# Nanobody variants against ribonuclease P protein

A tyrosine, part aromatic ring and part hydrogen-bonding hydroxyl, stood among the aliphatic strand residues of the site examined here. The target was the ribonuclease P protein component of Negativicoccus succinicivorans, and the binder was a 126-residue nanobody (VHH). Every structure and outcome below came from computation, and none from an assay.

Target sequence: MHELKKADRITQGYEYRRVYQHGRAVIANRLVLYVLPRQGEPTRVGFVTGKKVGNAVARNRARRLLREAYRLHRPQLKPGYHLVLVGRKRLAQASYAEAERDLLYVLRRAKLLQC

Starting nanobody: EVQLVESGGGLVQPGGSLRLSCAASGFIYFFYIDSWVRQAPGKGLEWIGRILPNGTTNYNPSLKSLVTISRDNSKNTLYLQMNSLRAEDTATYYCARGDINDLDSPPSDLSTLDYWGQGTTVTVSS

Co-folded model of the target and the binder:
């Protein structure tokens, strides 16, 4: 089971700000990954979509695609990071396979996968 | 309340250099594209360049050799370094901030920029 629990998420504004100010961004066609090392902590994730992604339906679909792709690959991630996944406009119209491909791309570029 | 404030403008001699700063405050989200834009007296807006979250920059080809854009995320400050200034570089210089989704538009498309500073004036004159 790959359920994503509250403990696996960042939830507070200051946590997002910290990742932005001190982390590194990896950009893909449909999403962006921000990565901040947090040595000694479990890996946690936040999901964000901007207003330019579209209406509430489009934003919810984009966020759902991010969350589902992340949830299924979470067991393969290294610990010790705070992550933010940002959905781009093209994600709202993407297939799951396209979302997954872009996610794996940024995870590999950030060296977050336990091979 | 969100705010962008430019500083560092002033009088500079031809051939001189100047660094402009843009301080950002009050922003909730952090996945922005930051741009510099200028407007010479009596002219329209001219895109100078932008910087992406991963540090990648894009420049107006006609200005590329004269300018460098950088950003310090820990200080929420955007910079524009200008060199070899000429009288034609006299303008009001603005910083502007847009969303990461602006990557789907041409870099010079200023209509995508959501937030603008007040501007700082640069005068290049003997």

That tyrosine was target Y34, and the strands also contributed A25, I27, V32 and V86. Target helices supplied R17, Y20, Q21, H22, K89 and R90, and loops supplied K51, K52 and R88. Numbering ran sequentially along each chain, without an antibody scheme. All substitutions were in the binder, and each variant was compared with the parent sequence, meaning the best design up to that point.

## The three binding loops

Variant 1 changed L to Y at position 103 in CDR3, and predicted affinity decreased. Neither the starting nanobody nor this variant could be placed reliably on the target, so no contact explained the cost of the larger, more polar ring.

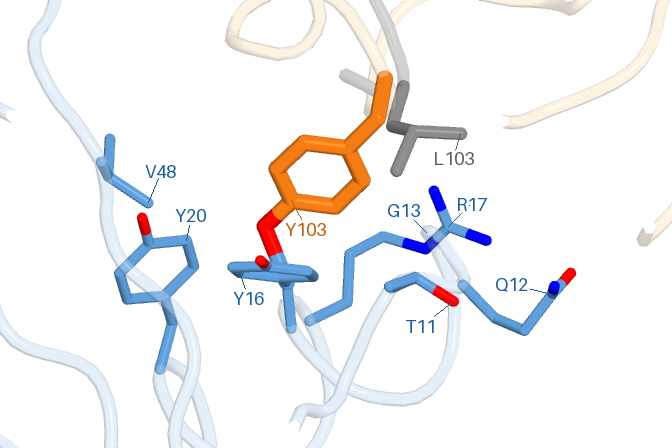
L to Y at position 103 near target Y16, R17 and Y20, with the old binder laid onto the new pose (old side chain gray, new one orange, target residues blue). In every panel, a dashed line is a polar contact in that particular model; only those that persist from model to model count as bonds in the text.

Variant 2 combined F to G at position 30, N to M at 54, N to W at 101 and D to R at 114. The modelled interface deteriorated. These substitutions altered size or charge across all three loops, and with the pose still uncertain, none could be singled out.

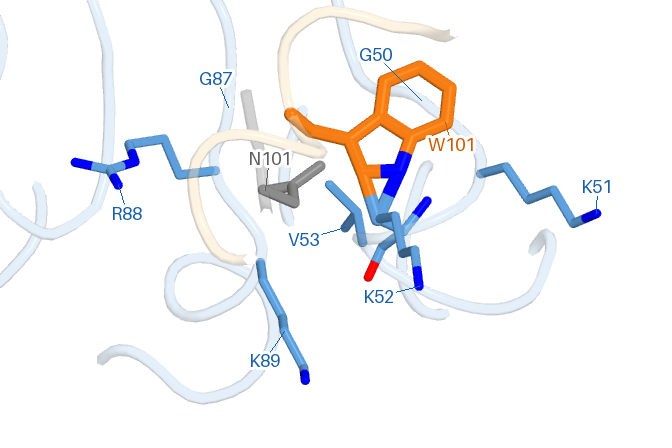
N to W at position 101, with target K51, K52, R88 and K89.

Variant 3, F to G at position 30 alone, was predicted to boost binding and became the parent sequence. The nanobody now had a well-defined pose, with G30 in CDR1 just grazing target Y20. Since glycine offered so little contact, the gain probably came from removing an obstructive ring or freeing the loop's backbone.

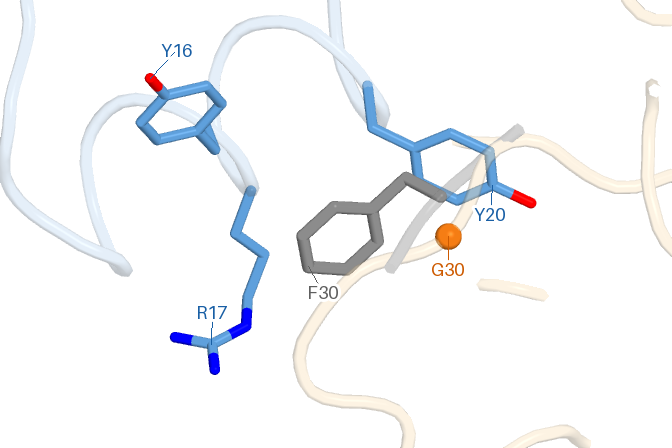
F to G at position 30, with target Y16, R17 and Y20.

In variant 4, N to D at position 54 in CDR2 was expected to hurt. Binder N54 had rested against target A25 and I27, whereas the variant had no dependable placement. Aspartate added a charge with little change in shape, but the contacts did not establish why that mattered here.

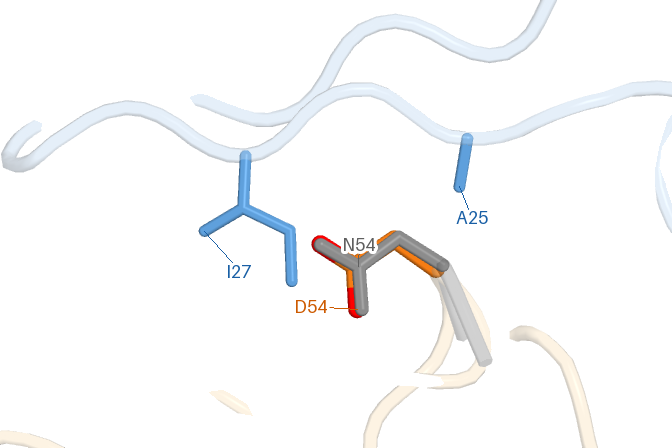
N to D at position 54, with target A25 and I27.

## CDR1 and its neighbouring loops

With I to A at position 28, variant 5 showed a sharp decrease in predicted affinity. Binder I28 had only brushed target R17, yet shortening it left the pose undefined. So faint a contact hardly explained the loss; the isoleucine may instead have supported the shape of CDR1.

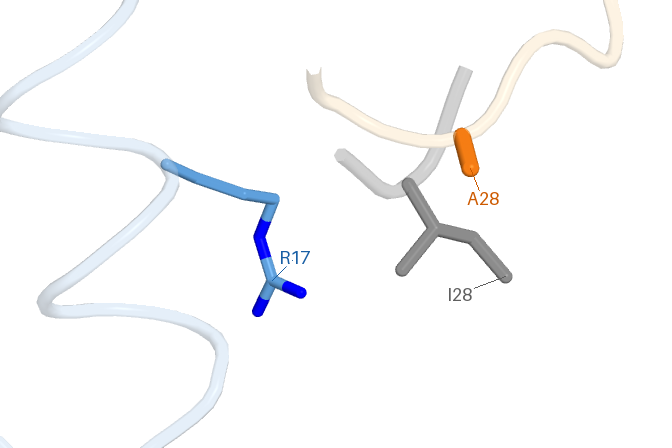
I to A at position 28, with target R17.

Variant 6 carried G to V at position 30, F to A at 31, N to D at 101 and L to W at 103, and the modelled interface deteriorated severely. In the parent sequence, binder F31 lay against target Y20, Y34, V48 and V86. Binder N101 touched target K52 and R88 and hydrogen-bonded to the K89 backbone, while binder L103 leaned on R88. No reliable pose remained. Renewed bulk at position 30 was one possible cause, although the substitutions could not be separated.

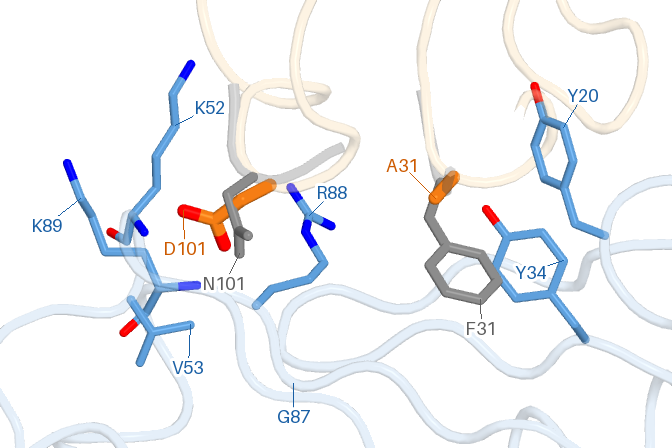
F to A at position 31 and N to D at 101, laid onto the earlier pose, with target Y20, Y34, K52, R88 and K89.

Variant 7 brought together I to F at position 28, G to D at 30, Y to A at 32 and D to N at 114. It was predicted to weaken binding greatly. Neutral asparagine could not keep the salt bridge from binder D114 to target K52, and the placement became uncertain. The altered CDR1 residues had made little or no steady target contact, but replacing them might have reshaped the loop.

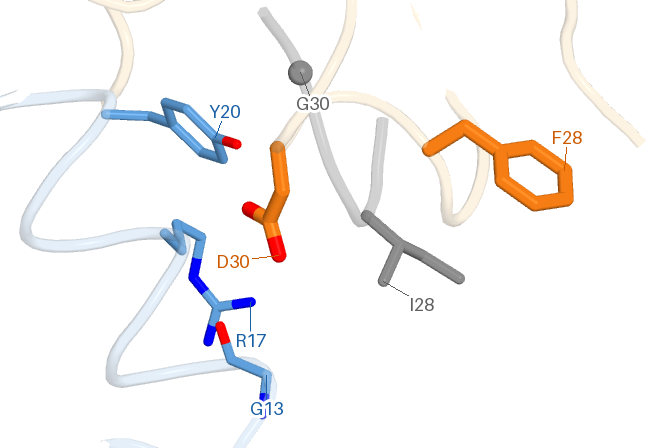
G to D at position 30 and I to F at 28, with target G13, R17 and Y20.

Variant 8 changed F to I at position 31, N to M at 54, D to S at 102 and L to D at 103, and predicted affinity fell steeply. Serine removed the carboxylate with which binder D102 had paired with target K52. The other substitutions altered side chains that had met the target's Y34 patch, I27 and R88. The complex no longer settled into a clear arrangement, and any of these changes could have contributed.

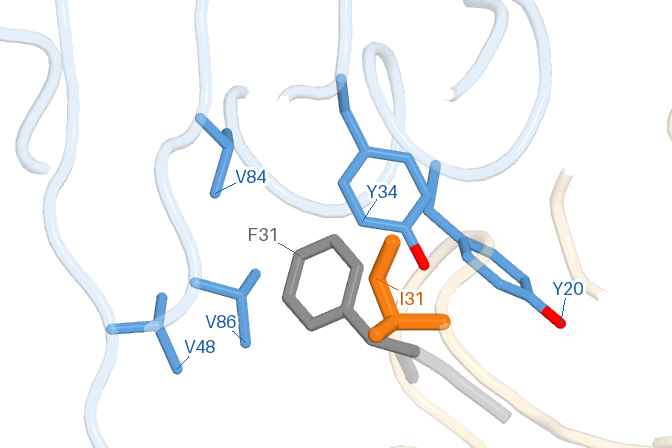
F to I at position 31, laid onto the earlier pose, with target Y20, Y34, V48 and V86.

In variant 9, F to L at position 31, Y to Q at 32, N to K at 101 and D to E at 104 were together expected to hurt badly. The pose became unreliable. Lysine at binder position 101 plausibly met repulsion from target K52, R88 and K89. Binder D104 had formed salt bridges with target R88 and R90, which the longer glutamate might have fitted less well. Neither idea was tested alone.

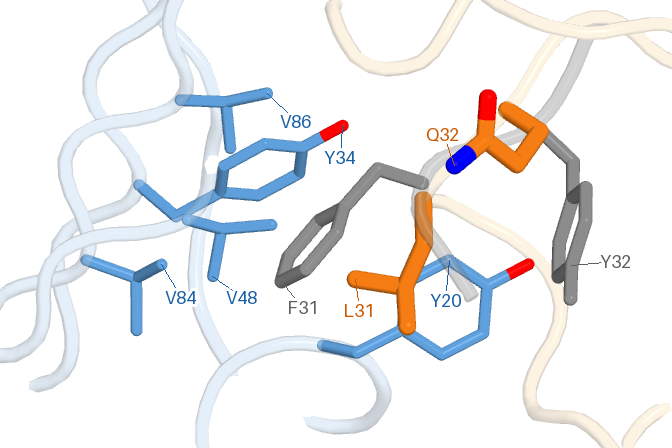
F to L at position 31 and Y to Q at 32, laid onto the earlier pose, with target Y20, Y34, V48 and V86.

## The base of CDR3

Variant 10, R to F at position 97, was predicted to diminish binding substantially. Binder R97 had made no persistent target contact, yet the variant lacked a trustworthy pose. An indirect effect seemed likely, perhaps through the support this arginine gave to CDR3.

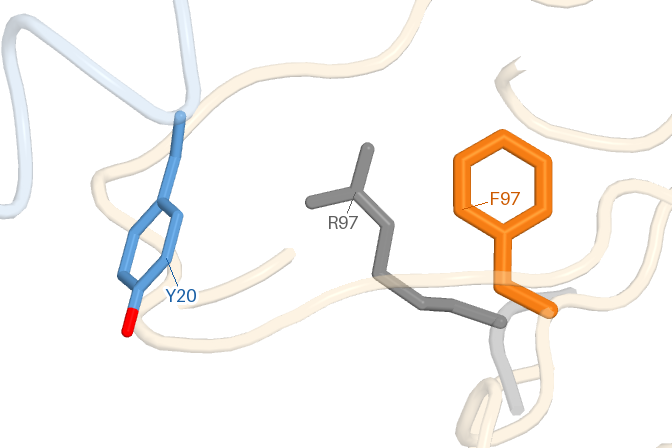
R to F at position 97, with target Y20.

After D to A at position 99 in variant 11, the modelled interface deteriorated markedly. Binder D99 had sat against target K52, and with alanine the nanobody could not be positioned reliably. This suggested that a negative charge near the lysine helped hold CDR3 in place.

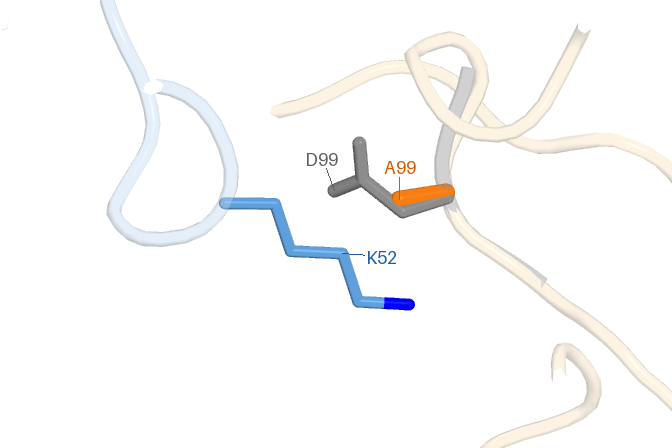
D to A at position 99, laid onto the earlier pose, with target K52.

## The strand surface around target Y34 and I27

Variant 12 changed F to A at position 31, and predicted affinity increased. Where the phenyl ring had reached target Y20, Y34, V48 and V86, alanine met V32 and Y34. Binder P53 gained contact with target I27, while binder N101 lost its contact with target K52. The smaller side chain apparently let the loops sit differently on the strands. This became the parent sequence, and it implied that A31 alone had not caused the decline in variant 6.

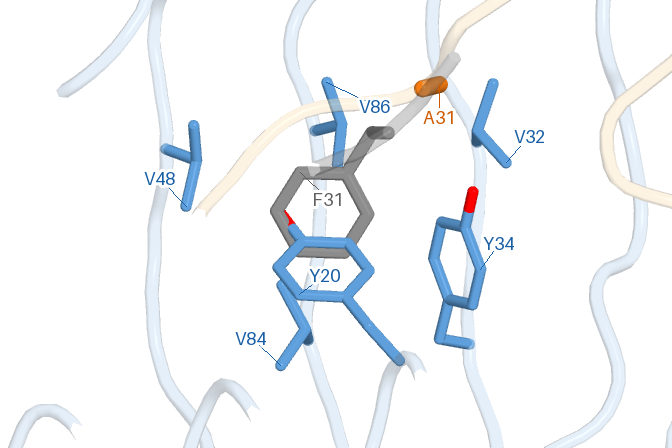
F to A at position 31, with target Y20, V32, Y34, V48 and V86.

P to I at position 53, variant 13, was predicted to weaken binding. Isoleucine kept proline's contact with target I27 and added A25 and Y34, so broader contact did not mean a better fit. Proline's rigid ring may have held CDR2 in a more suitable turn.

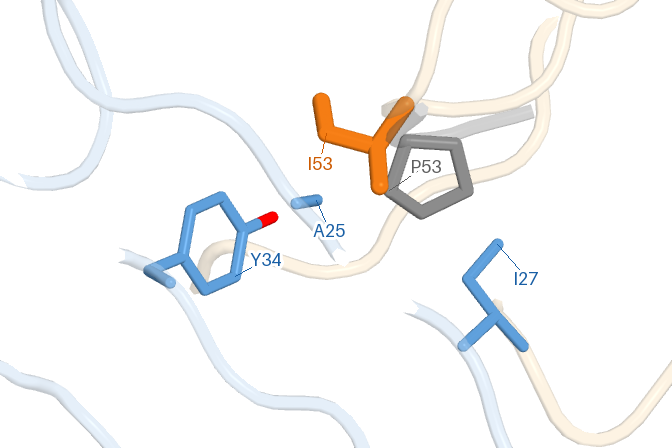
P to I at position 53, with target A25, I27 and Y34.

In variant 14, A to Y at position 31 decreased predicted affinity. Tyrosine kept target Y34 but traded V32 for V48 and V86. The backbone of binder G30 gained a hydrogen bond to Y34, and binder N101 again touched target K52. However, binder Y29 lost target Y16 and binder P53 lost target I27. Much of this resembled the F31 arrangement, suggesting that an aromatic ring here displaced neighbouring loops.

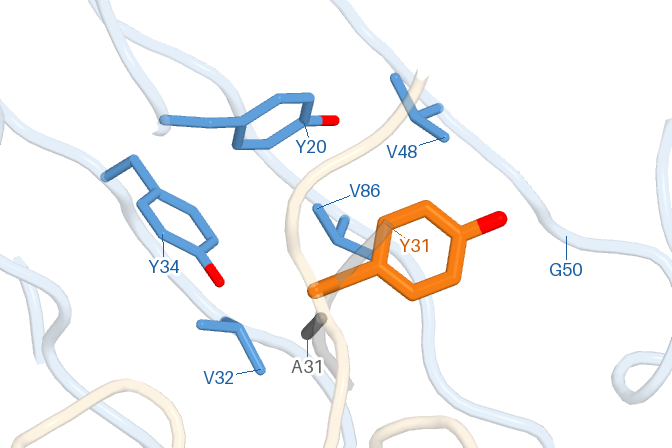
A to Y at position 31, with target V32, Y34, V48 and V86.

## Across the strands and the basic patch

Variant 15 combined A to P at position 31, L to I at 52, N to D at 101 and T to K at 112. The modelled interface improved, and all four substitutions entered the parent sequence. Compact P31 retained target V32 and Y34 and added V86, while binder I52 met target I27 as leucine had. Binder D101 kept its packing and hydrogen bond at target K89 and gained a salt bridge with R88. Binder K112 made no steady contact, giving up the backbone hydrogen bond between T112 and target K52.

Elsewhere, binder I100 gained a backbone hydrogen bond to target R88 and left I27 and V32, as binder L103 reached I27. Binder D99 lost a salt bridge to target K52 but stayed against it. Closer packing and better charge pairing were both plausible reasons for the gain, though no substitution was isolated.

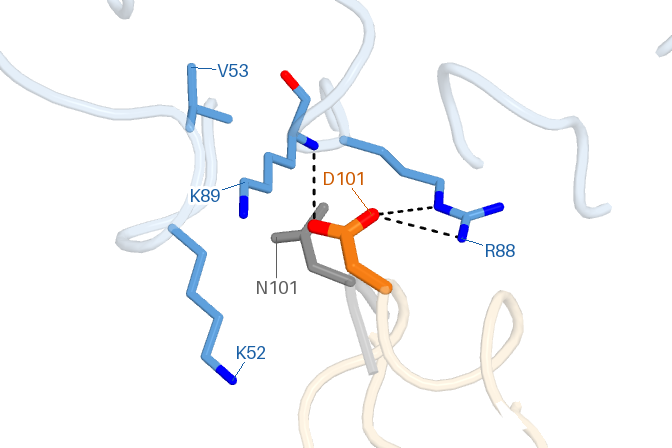
N to D at position 101, with target K52, R88 and K89.

Variant 16, D to R at position 99, was expected to hurt considerably. It put a positive side chain where aspartate had adjoined target K52, and no dependable pose emerged. Together with the alanine result, this pointed to a preference for an acid there.

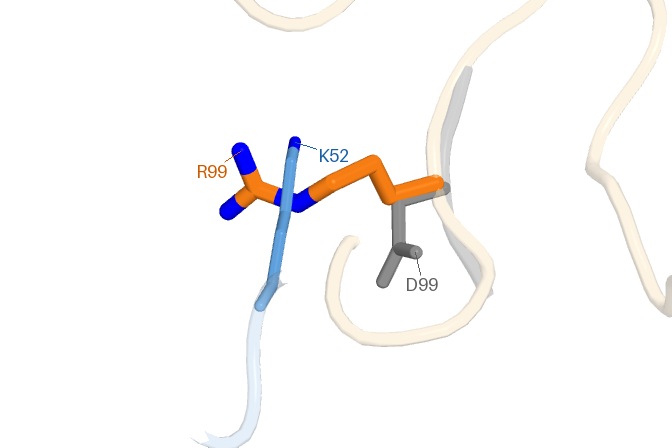
D to R at position 99, laid onto the earlier pose, with target K52.

With P to W at position 31 in variant 17, predicted affinity decreased sharply. Tryptophan spread over target Y20, Y34, V48, G50 and V86 but lost V32. As with tyrosine, the binder G30 backbone bonded to target Y34 and binder residue 101 touched target K52. Binder I100 also stopped packing against target R88. A large ring again seemed to gain local contact at the expense of the overall fit.

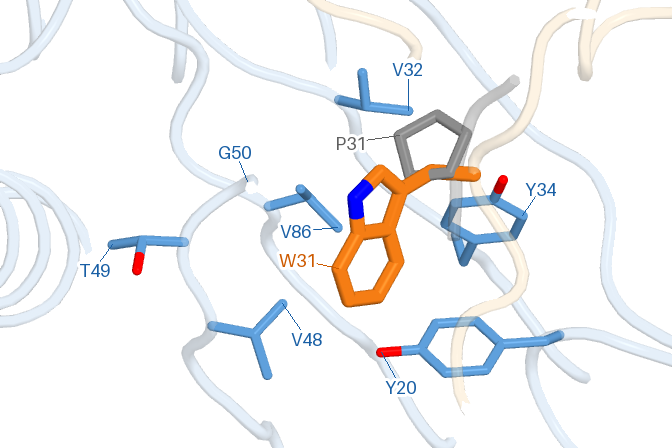
P to W at position 31, with target Y20, V32, Y34, V48, G50 and V86.

Variant 18 changed N to D at position 54, was predicted to strengthen binding, and was kept. Both side chains lay against target I27, so the contacts did not explain the gain. The same substitution had been unfavorable in variant 4, before positions 31, 52, 101 and 112 changed. Extra negative charge may have suited this basic target only once the surrounding loops accommodated it.

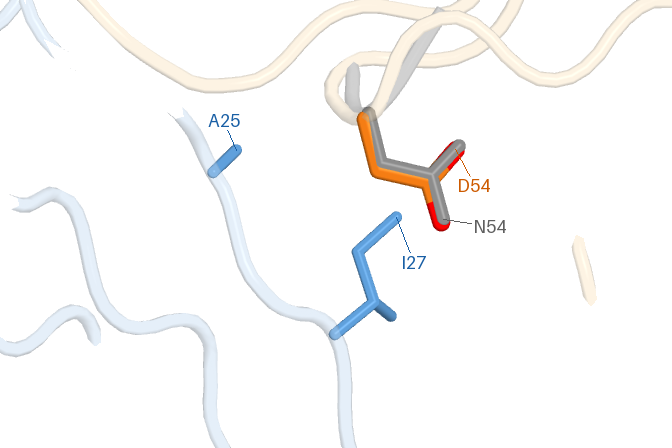
N to D at position 54, with target A25 and I27.

## The whole interface

Variant 18 was the best design overall, with a modelled interface far better than that of the start. It carried G30, P31, I52, D54, D101 and K112.

Final nanobody: EVQLVESGGGLVQPGGSLRLSCAASGFIYGPYIDSWVRQAPGKGLEWIGRIIPDGTTNYNPSLKSLVTISRDNSKNTLYLQMNSLRAEDTATYYCARGDIDDLDSPPSDLSKLDYWGQGTTVTVSS

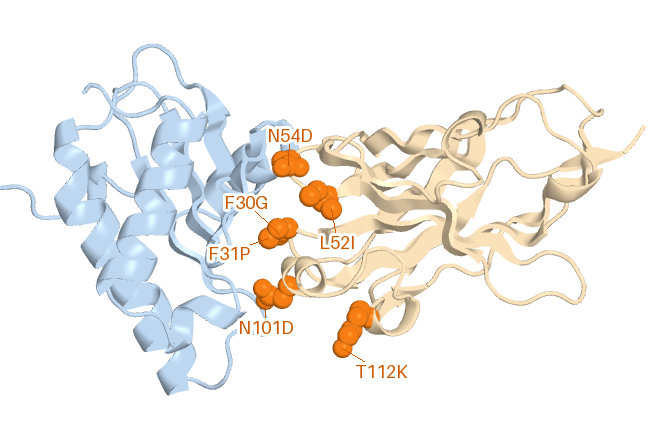
The whole final complex, with the target pale blue, the binder pale orange and side chains that differ from the start as orange spheres.

The predictions favored an acidic CDR3 against the target's basic patch. Binder D102 and D114 formed salt bridges with target K52, with binder D99 alongside. Binder D101 paired with target R88 and hydrogen-bonded to the K89 backbone, binder D104 bridged to target R88 and R90, and binder I100 held R88 through packing and a backbone hydrogen bond.

On the strands, they favored a compact nonpolar residue, alanine or proline, at binder position 31 against target V32 and Y34, preceded by glycine at 30. Binder I52, P53, D54 and L103 gathered around target I27. Along the neighbouring helix, binder Y29 met target R17 and Y20, and framework residue N73 met target Q21.

They disfavored aromatic bulk at binder positions 30 and 31, removal or reversal of the charge at 99, and isoleucine in place of P53. They also argued for keeping binder I28 and R97, although these made little or no direct contact with the target.